The site on this target, a response regulator from Desulfocurvibacter africanus with a CheY-like receiver domain and a winged-helix DNA-binding domain, posed a mixed chemical problem. Its largely helical surface set hydrophobic side chains beside a glutamate and a lysine, so a binder had to cover nonpolar surface while accommodating charges of both signs. The structures and changes in binding described here were all predicted by computation, not measured.

Target sequence: MSDKPVCFVIEDEPIYVAIITEVLEKMNYQTVAAHSEKEAMSLLPRIDPALIVVDMHLHGRPRGLEIIRIIRGRSKRLGSVPIIGVSAADLCDLRPAGGNAEMNAFVSKLHLVQGLAEAVQKVA

Starting nanobody: QVQLQESGGGLVQAGGSLRLSCAVSGITVSDSSMYWYRQAPGKQRELVAIILENGKKEYADSAKGRFTISRDNTKNTVYLQMDNLKPEDTAVYYCNAVYLFIEYWGQGTQVTVSS

Modelled complex:
Amino acid sequence: MSDKPVCFVIEDEPIYVAIITEVLEKMNYQTVAAHSEKEAMSLLPRIDPALIVVDMHLHGRPRGLEIIRIIRGRSKRLGSVPIIGVSAADLCDLRPAGGNAEMNAFVSKLHLVQGLAEAVQKVA
Amino acid sequence: QVQLQESGGGLVQAGGSLRLSCAVSGITVSDSSMYWYRQAPGKQRELVAIILENGKKEYADSAKGRFTISRDNTKNTVYLQMDNLKPEDTAVYYCNAVYLFIEYWGQGTQVTVSS
């Protein structure tokens, strides 16, 4: 019996975790969710994600880019895993000098279901 | 043709209650993920409540404990029960359905909560 690929979801708001999980499971991923940065760092060594979805704001703080950089630095494999950022904010508002090369796609929470489905098809 | 029609909005005193309805045609609510959004003047549209295909319900923090989403599959209708309403709940409320990753929107219904 082969296992479905794992998507690691980092999102503090249960309403968005529920939406993201439903979309990913319909696309044949199993999901593991972390509801805080601390939980994400605790879970990450125990999983082998094929895809990562990160809320660019956790608990109202713009931690997403730094979390992505930490993940990318953990191993060669995580350095190349597809990462999709999600946010209520425009990508331009989240793009400091030096760009956002760390994530593979960006999805607005205003169009989360369709946008996430399209991003997964593009990066996976 | 898919159509979503909201109703049940109106003017209500703070502390009061309203029940919004979203009558759906062209798709089946039990095969869809159903959402309520709201938009106050000058603000971004925000998610309020969801009921997913499997019946799972979730709420934004601003709605928890006061709002309840439900559906009646025999009437193909989704509801938002809003209790203990506050002036901050004043907005146009929109029903949204997602079926096969396609989004469908209603026209919205105005809710006005006076102090």

Both chains are numbered sequentially, without antibody-specific numbering. In the starting model, the binder's framework L47, CDR1 Y35 and CDR2 residues I50, L52, K56 and E58 covered the target helix carrying P14, I15, Y16, A18 and I19. The binder's S33 and E53 met the target's E22 and K26, while CDR3 reached the target's K26, V113 and A117. Each variant was made from the current lead, initially this design, and compared with it.

## Variant 1: S33Q

S33Q, in CDR1, was predicted to be severely damaging. The serine had hydrogen-bonded to the target's E22, whereas the glutamine variant gave no reliable bound structure. Glutamine can also donate a hydrogen bond, but may have been too long for this spacing.

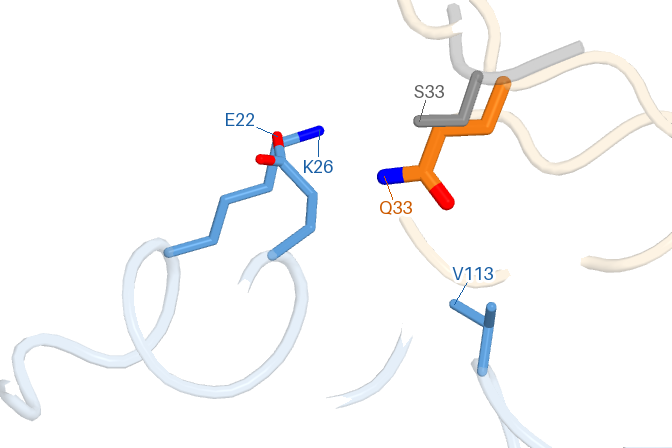
S33Q near the target's E22, K26 and V113, with the old side chain gray, the new one orange and target residues blue. In every panel, a dashed line is a polar contact in that particular model; only those that persist from model to model count as bonds in the text.

## Variant 2: K56D

With K56D in CDR2, the modelled interface deteriorated sharply. The lysine had rested against the target's A18, and with aspartate the complex could not be modelled with confidence. A shorter, acidic side chain plausibly suited this nonpolar spot poorly, though that contact alone hardly explained so large an effect.

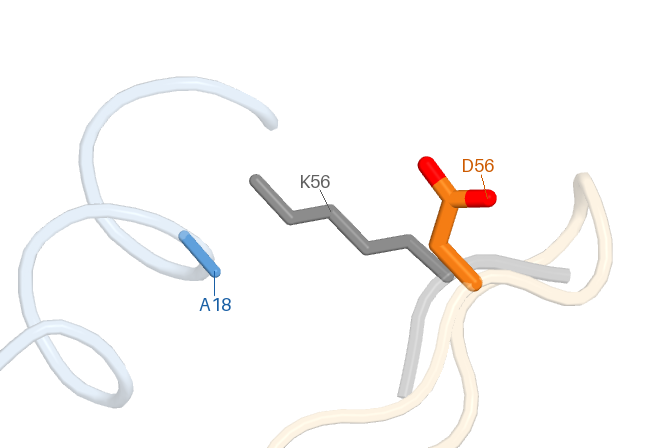
K56D beside the target's A18.

## Variant 3: L52Y

The CDR2 substitution L52Y was predicted to weaken binding greatly. Leucine had lain against the target's A18 and E22, and tyrosine left the binder without a dependable placement. The ring was probably too bulky so close to the helix.

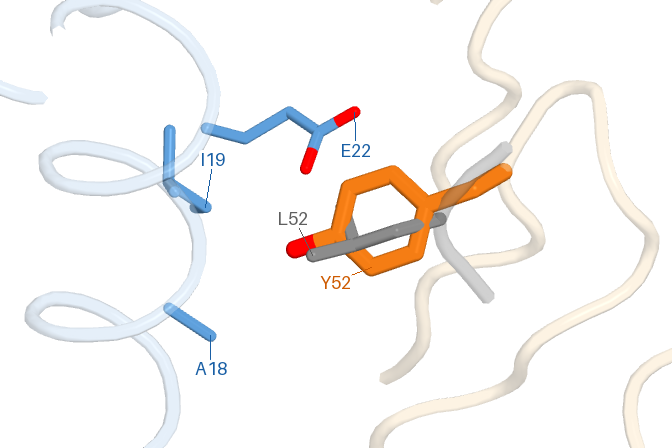
L52Y with the target's A18, I19 and E22.

## Variant 4: Y59P

Y59P, also in CDR2, was predicted to be damaging. Both residues only grazed the target's I15, but the binder's D61 now approached the target's E13. That meeting of like charges, or backbone strain from proline, may have been the cost. The starting design remained the current lead.

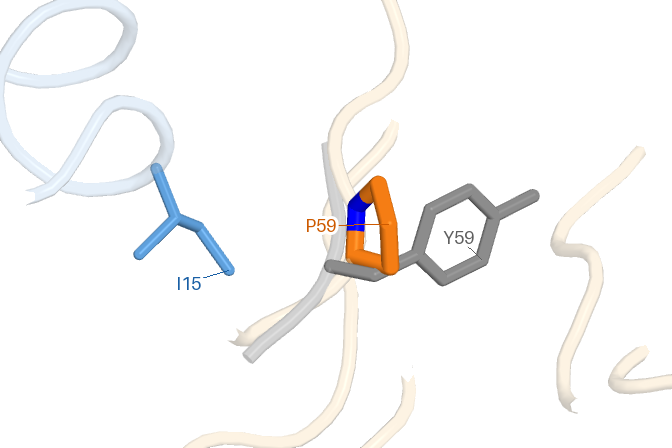
Y59P near the target's I15.

## Variant 5: F101W

F101W, in CDR3, was predicted to strengthen binding, and this variant became the current lead. Phenylalanine had touched the target's K26 and A117. Tryptophan kept those contacts and added V23, M27 and V113, suggesting that its larger ring better covered the hydrophobic patch between the helices in this background.

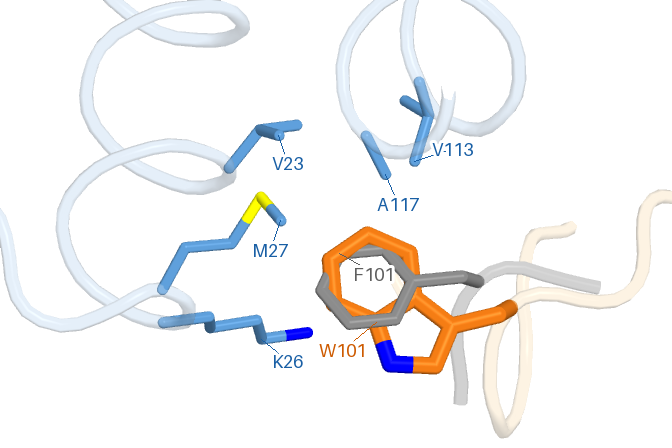
F101W among the target's V23, K26, M27, V113 and A117.

## Variant 6: Y35E

Introducing Y35E in CDR1 made the modelled interface deteriorate badly. Tyrosine had packed against the target's I19, and no trustworthy complex emerged with glutamate. An acid on hydrophobic surface, near the target's own E22, would be expected to pay for both lost solvation and repulsion.

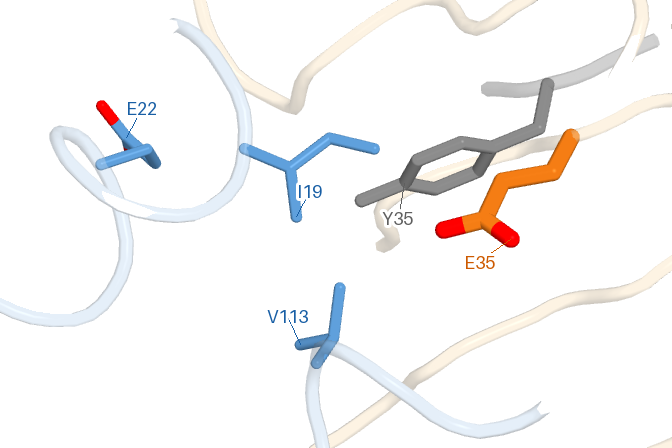
Y35E with the target's I19, E22 and V113.

## Variant 7: E53Q and W101F

Together, E53Q in CDR2 and W101F in CDR3 were predicted to be tolerated, with no real change, so the current lead kept E53 and W101. Glutamine preserved the backbone hydrogen bond to the target's E22 and replaced the salt bridge to K26 with a hydrogen bond. Phenylalanine lost the target's V113 but held the rest of the patch. Either both substitutions were neutral or their effects cancelled.

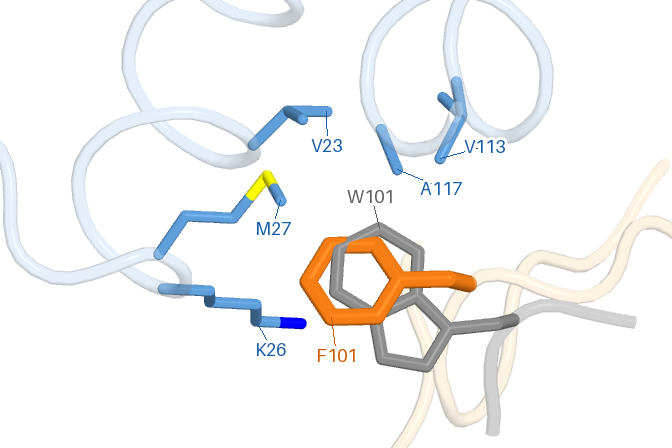
W101F with the target's V23, K26, M27, V113 and A117.

## Variant 8: I50Y and L52K

The CDR2 pair I50Y and L52K was predicted to be highly damaging. Isoleucine had covered the target's I15 and I19, and leucine its A18 and E22, but the variant found no convincing binding position. Added bulk or a buried charge could have disrupted this close packing, and the two could not be separated.

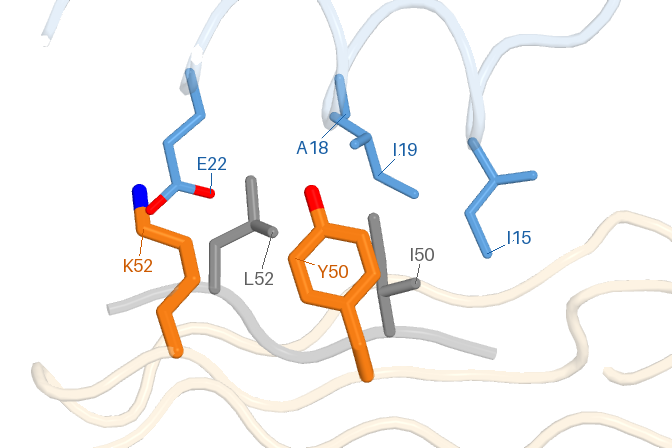
I50Y and L52K facing the target's I15, A18, I19 and E22.

## Variant 9: L52Y and E103P

Combining L52Y with E103P in CDR3 was predicted to weaken binding substantially. Tyrosine stayed against the target's E22 and hydrogen-bonded to the backbone of A18. Proline met the target's Q114, whereas glutamate had only brushed L110 and H111, and the binder's Q44 reached the target's A88.

However, the binder's S33 and E53 lost their hydrogen bonds to E22, and its I50 left I19. Given the earlier result for L52Y alone, the tyrosine plausibly pushed the binder off these contacts.

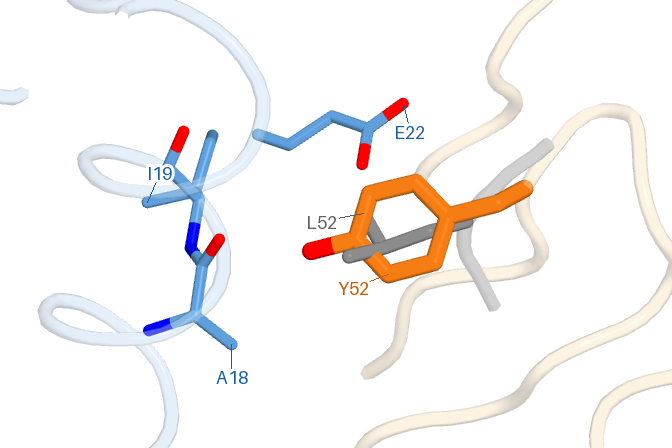
L52Y beside the target's A18, I19 and E22.

## Variant 10: M34F and E103Q

With M34F in CDR1 and E103Q in CDR3, the modelled interface improved, and both were carried into the current lead. Glutamine at 103 left glutamate's marginal contacts with the target's L110 and H111 to lie against V113, which the binder's Y35 now also reached. Neither residue at 34 touched the target consistently. A neutral amide may have suited the nonpolar surface better, or F34 may have adjusted the binder's core, but neither was tested alone.

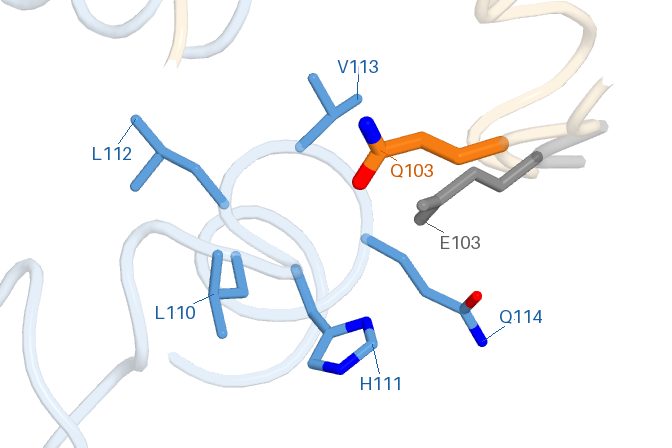
E103Q near the target's L110, H111, L112, V113 and Q114.

## Variant 11: Y35F

Y35F was predicted to weaken binding and was not kept. The ring still contacted the target's I19 and V113, and the binder's R45 gained the target's L110, but the binder's E53 lost its backbone hydrogen bond to E22. The tyrosine hydroxyl may have helped position the binder, although no direct hydrogen bond from it to the target was seen.

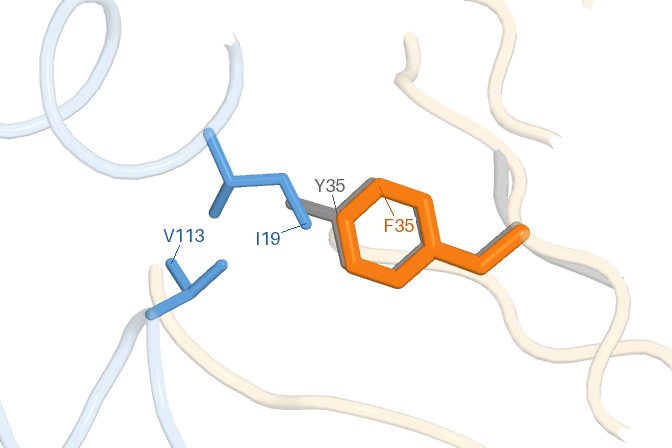
Y35F against the target's I19 and V113.

## Variant 12: I50V

I50V left predicted binding essentially unchanged, and the current lead retained isoleucine. Valine reached the same target residues, I15 and I19, so a slightly smaller branched hydrophobe apparently sufficed.

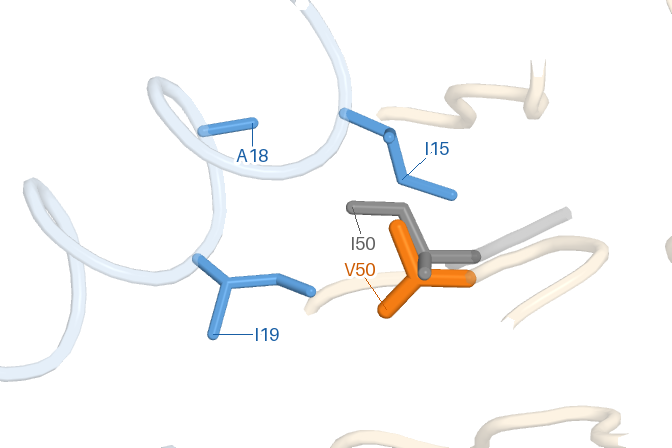
I50V with the target's I15, A18 and I19.

## Variant 13: E58F

The modelled interface deteriorated with E58F in CDR2, which was discarded. Glutamate had lain along the target's P14, I15 and A18, while phenylalanine kept only A18. The binder's S33, I50 and L52 also lost their respective contacts with E22, I19 and A18.

Elsewhere, the binder's R45 met the target's L110, and its Q103 touched H111 and hydrogen-bonded to the L110 backbone. The rigid ring seemed to tip the binder toward that loop at the expense of the helix.

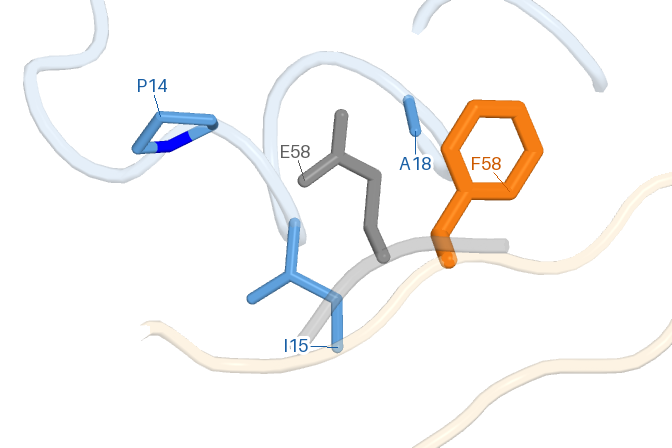
E58F beside the target's P14, I15 and A18.

## Variant 14: W101F

W101F, now on its own, was predicted to be advantageous and entered the current lead. Phenylalanine matched tryptophan's contacts with the target's V23, K26, M27, V113 and A117, and the binder's I102 gained Q114. This reversed the earlier preference. With F34 and Q103 present, the smaller ring could perhaps cover the patch while letting CDR3 settle closer.

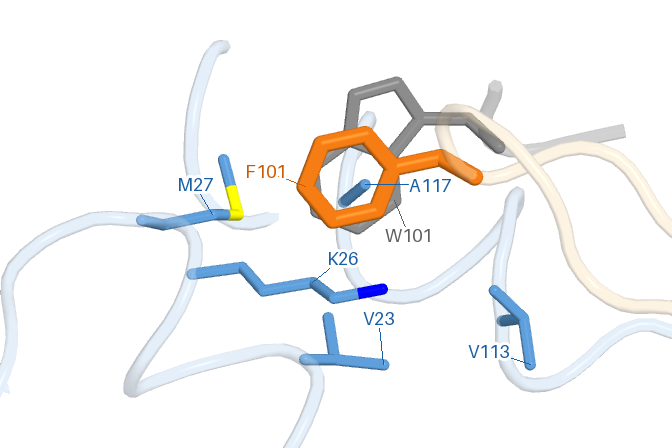
W101F among the target's V23, K26, M27, V113 and A117.

## Variant 15: F101I

F101I was predicted to be damaging, so phenylalanine stayed. Of the target patch that the ring had covered, isoleucine reached only V113, and the binder's I102 lost Q114. Hydrophobicity alone was apparently insufficient without an aromatic ring's breadth.

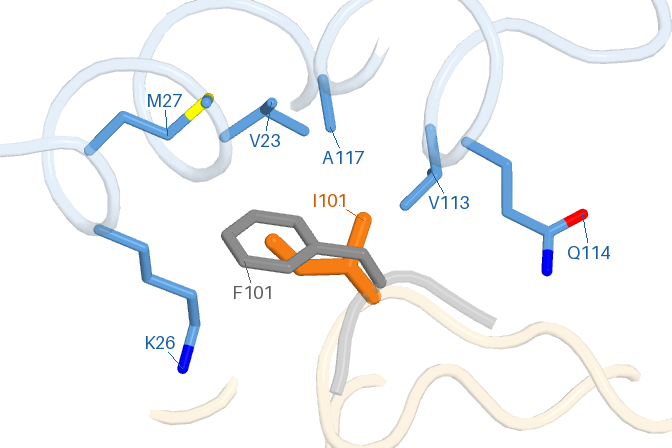
F101I with the target's V23, K26, M27, V113, Q114 and A117.

## Variant 16: I102Q

The CDR3 substitution I102Q was predicted to be tolerated but brought no gain, and was not adopted. Isoleucine had packed against the target's Q114, which glutamine only skimmed, suggesting that this contact contributed little by itself.

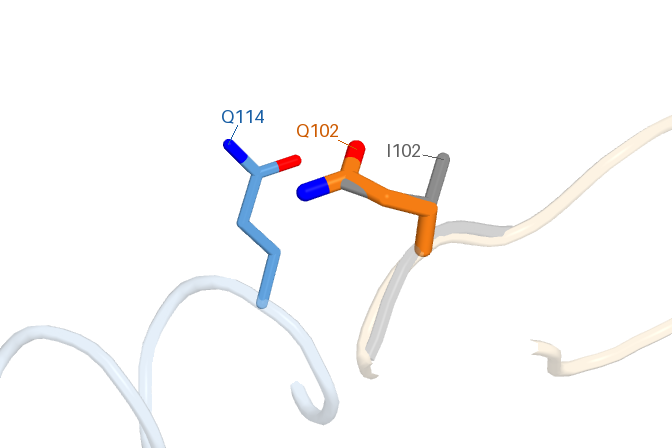
I102Q next to the target's Q114.

## The resulting design

The best design overall was variant 14, which differed from the start only by M34F and E103Q, position 101 having returned to phenylalanine. It was predicted to bind far better than the starting nanobody, and its interface was modelled with confidence.

Final nanobody: QVQLQESGGGLVQAGGSLRLSCAVSGITVSDSSFYWYRQAPGKQRELVAIILENGKKEYADSAKGRFTISRDNTKNTVYLQMDNLKPEDTAVYYCNAVYLFIQYWGQGTQVTVSS

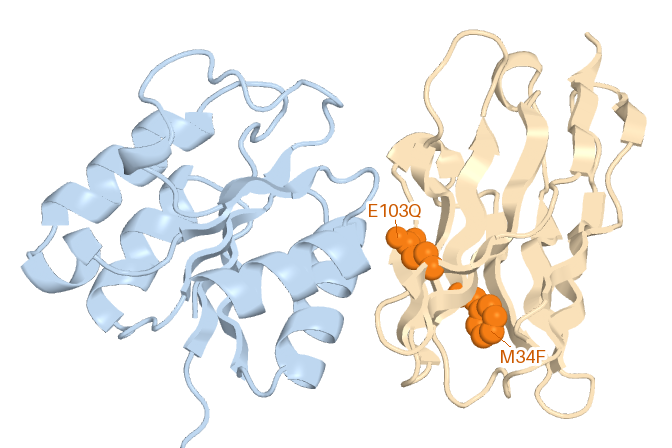
The whole final complex, with the target pale blue, the binder pale orange and the substituted side chains F34 and Q103 as orange spheres.

## What the target wanted

The predictions favored close nonpolar packing over the target's I15, Y16, A18 and I19, supplied by the binder's L47, isoleucine or valine at 50, leucine at 52 and tyrosine at 35. Glutamate was preferred to phenylalanine at 58, beside the target's P14. At the charged E22 and K26, they favored a small hydrogen-bond donor at binder position 33 and a polar partner at 53, with glutamine tolerated there in a paired substitution.

The target's patch of V23, K26, M27, V113 and A117 called for an aromatic residue at binder position 101, the better ring depending on the background. Phenylalanine was favored alongside the jointly introduced F34 and Q103, with Y35, V98 and Q103 all meeting the target's V113. Position 102 was more permissive.

The predictions disfavored extra bulk at binder positions 33 and 52, acids at 35 and 56, loss of the hydroxyl at 35, proline at 59 and isoleucine at 101. New contacts around the target's A88 or L110 did not compensate when hydrogen bonds to E22 were lost.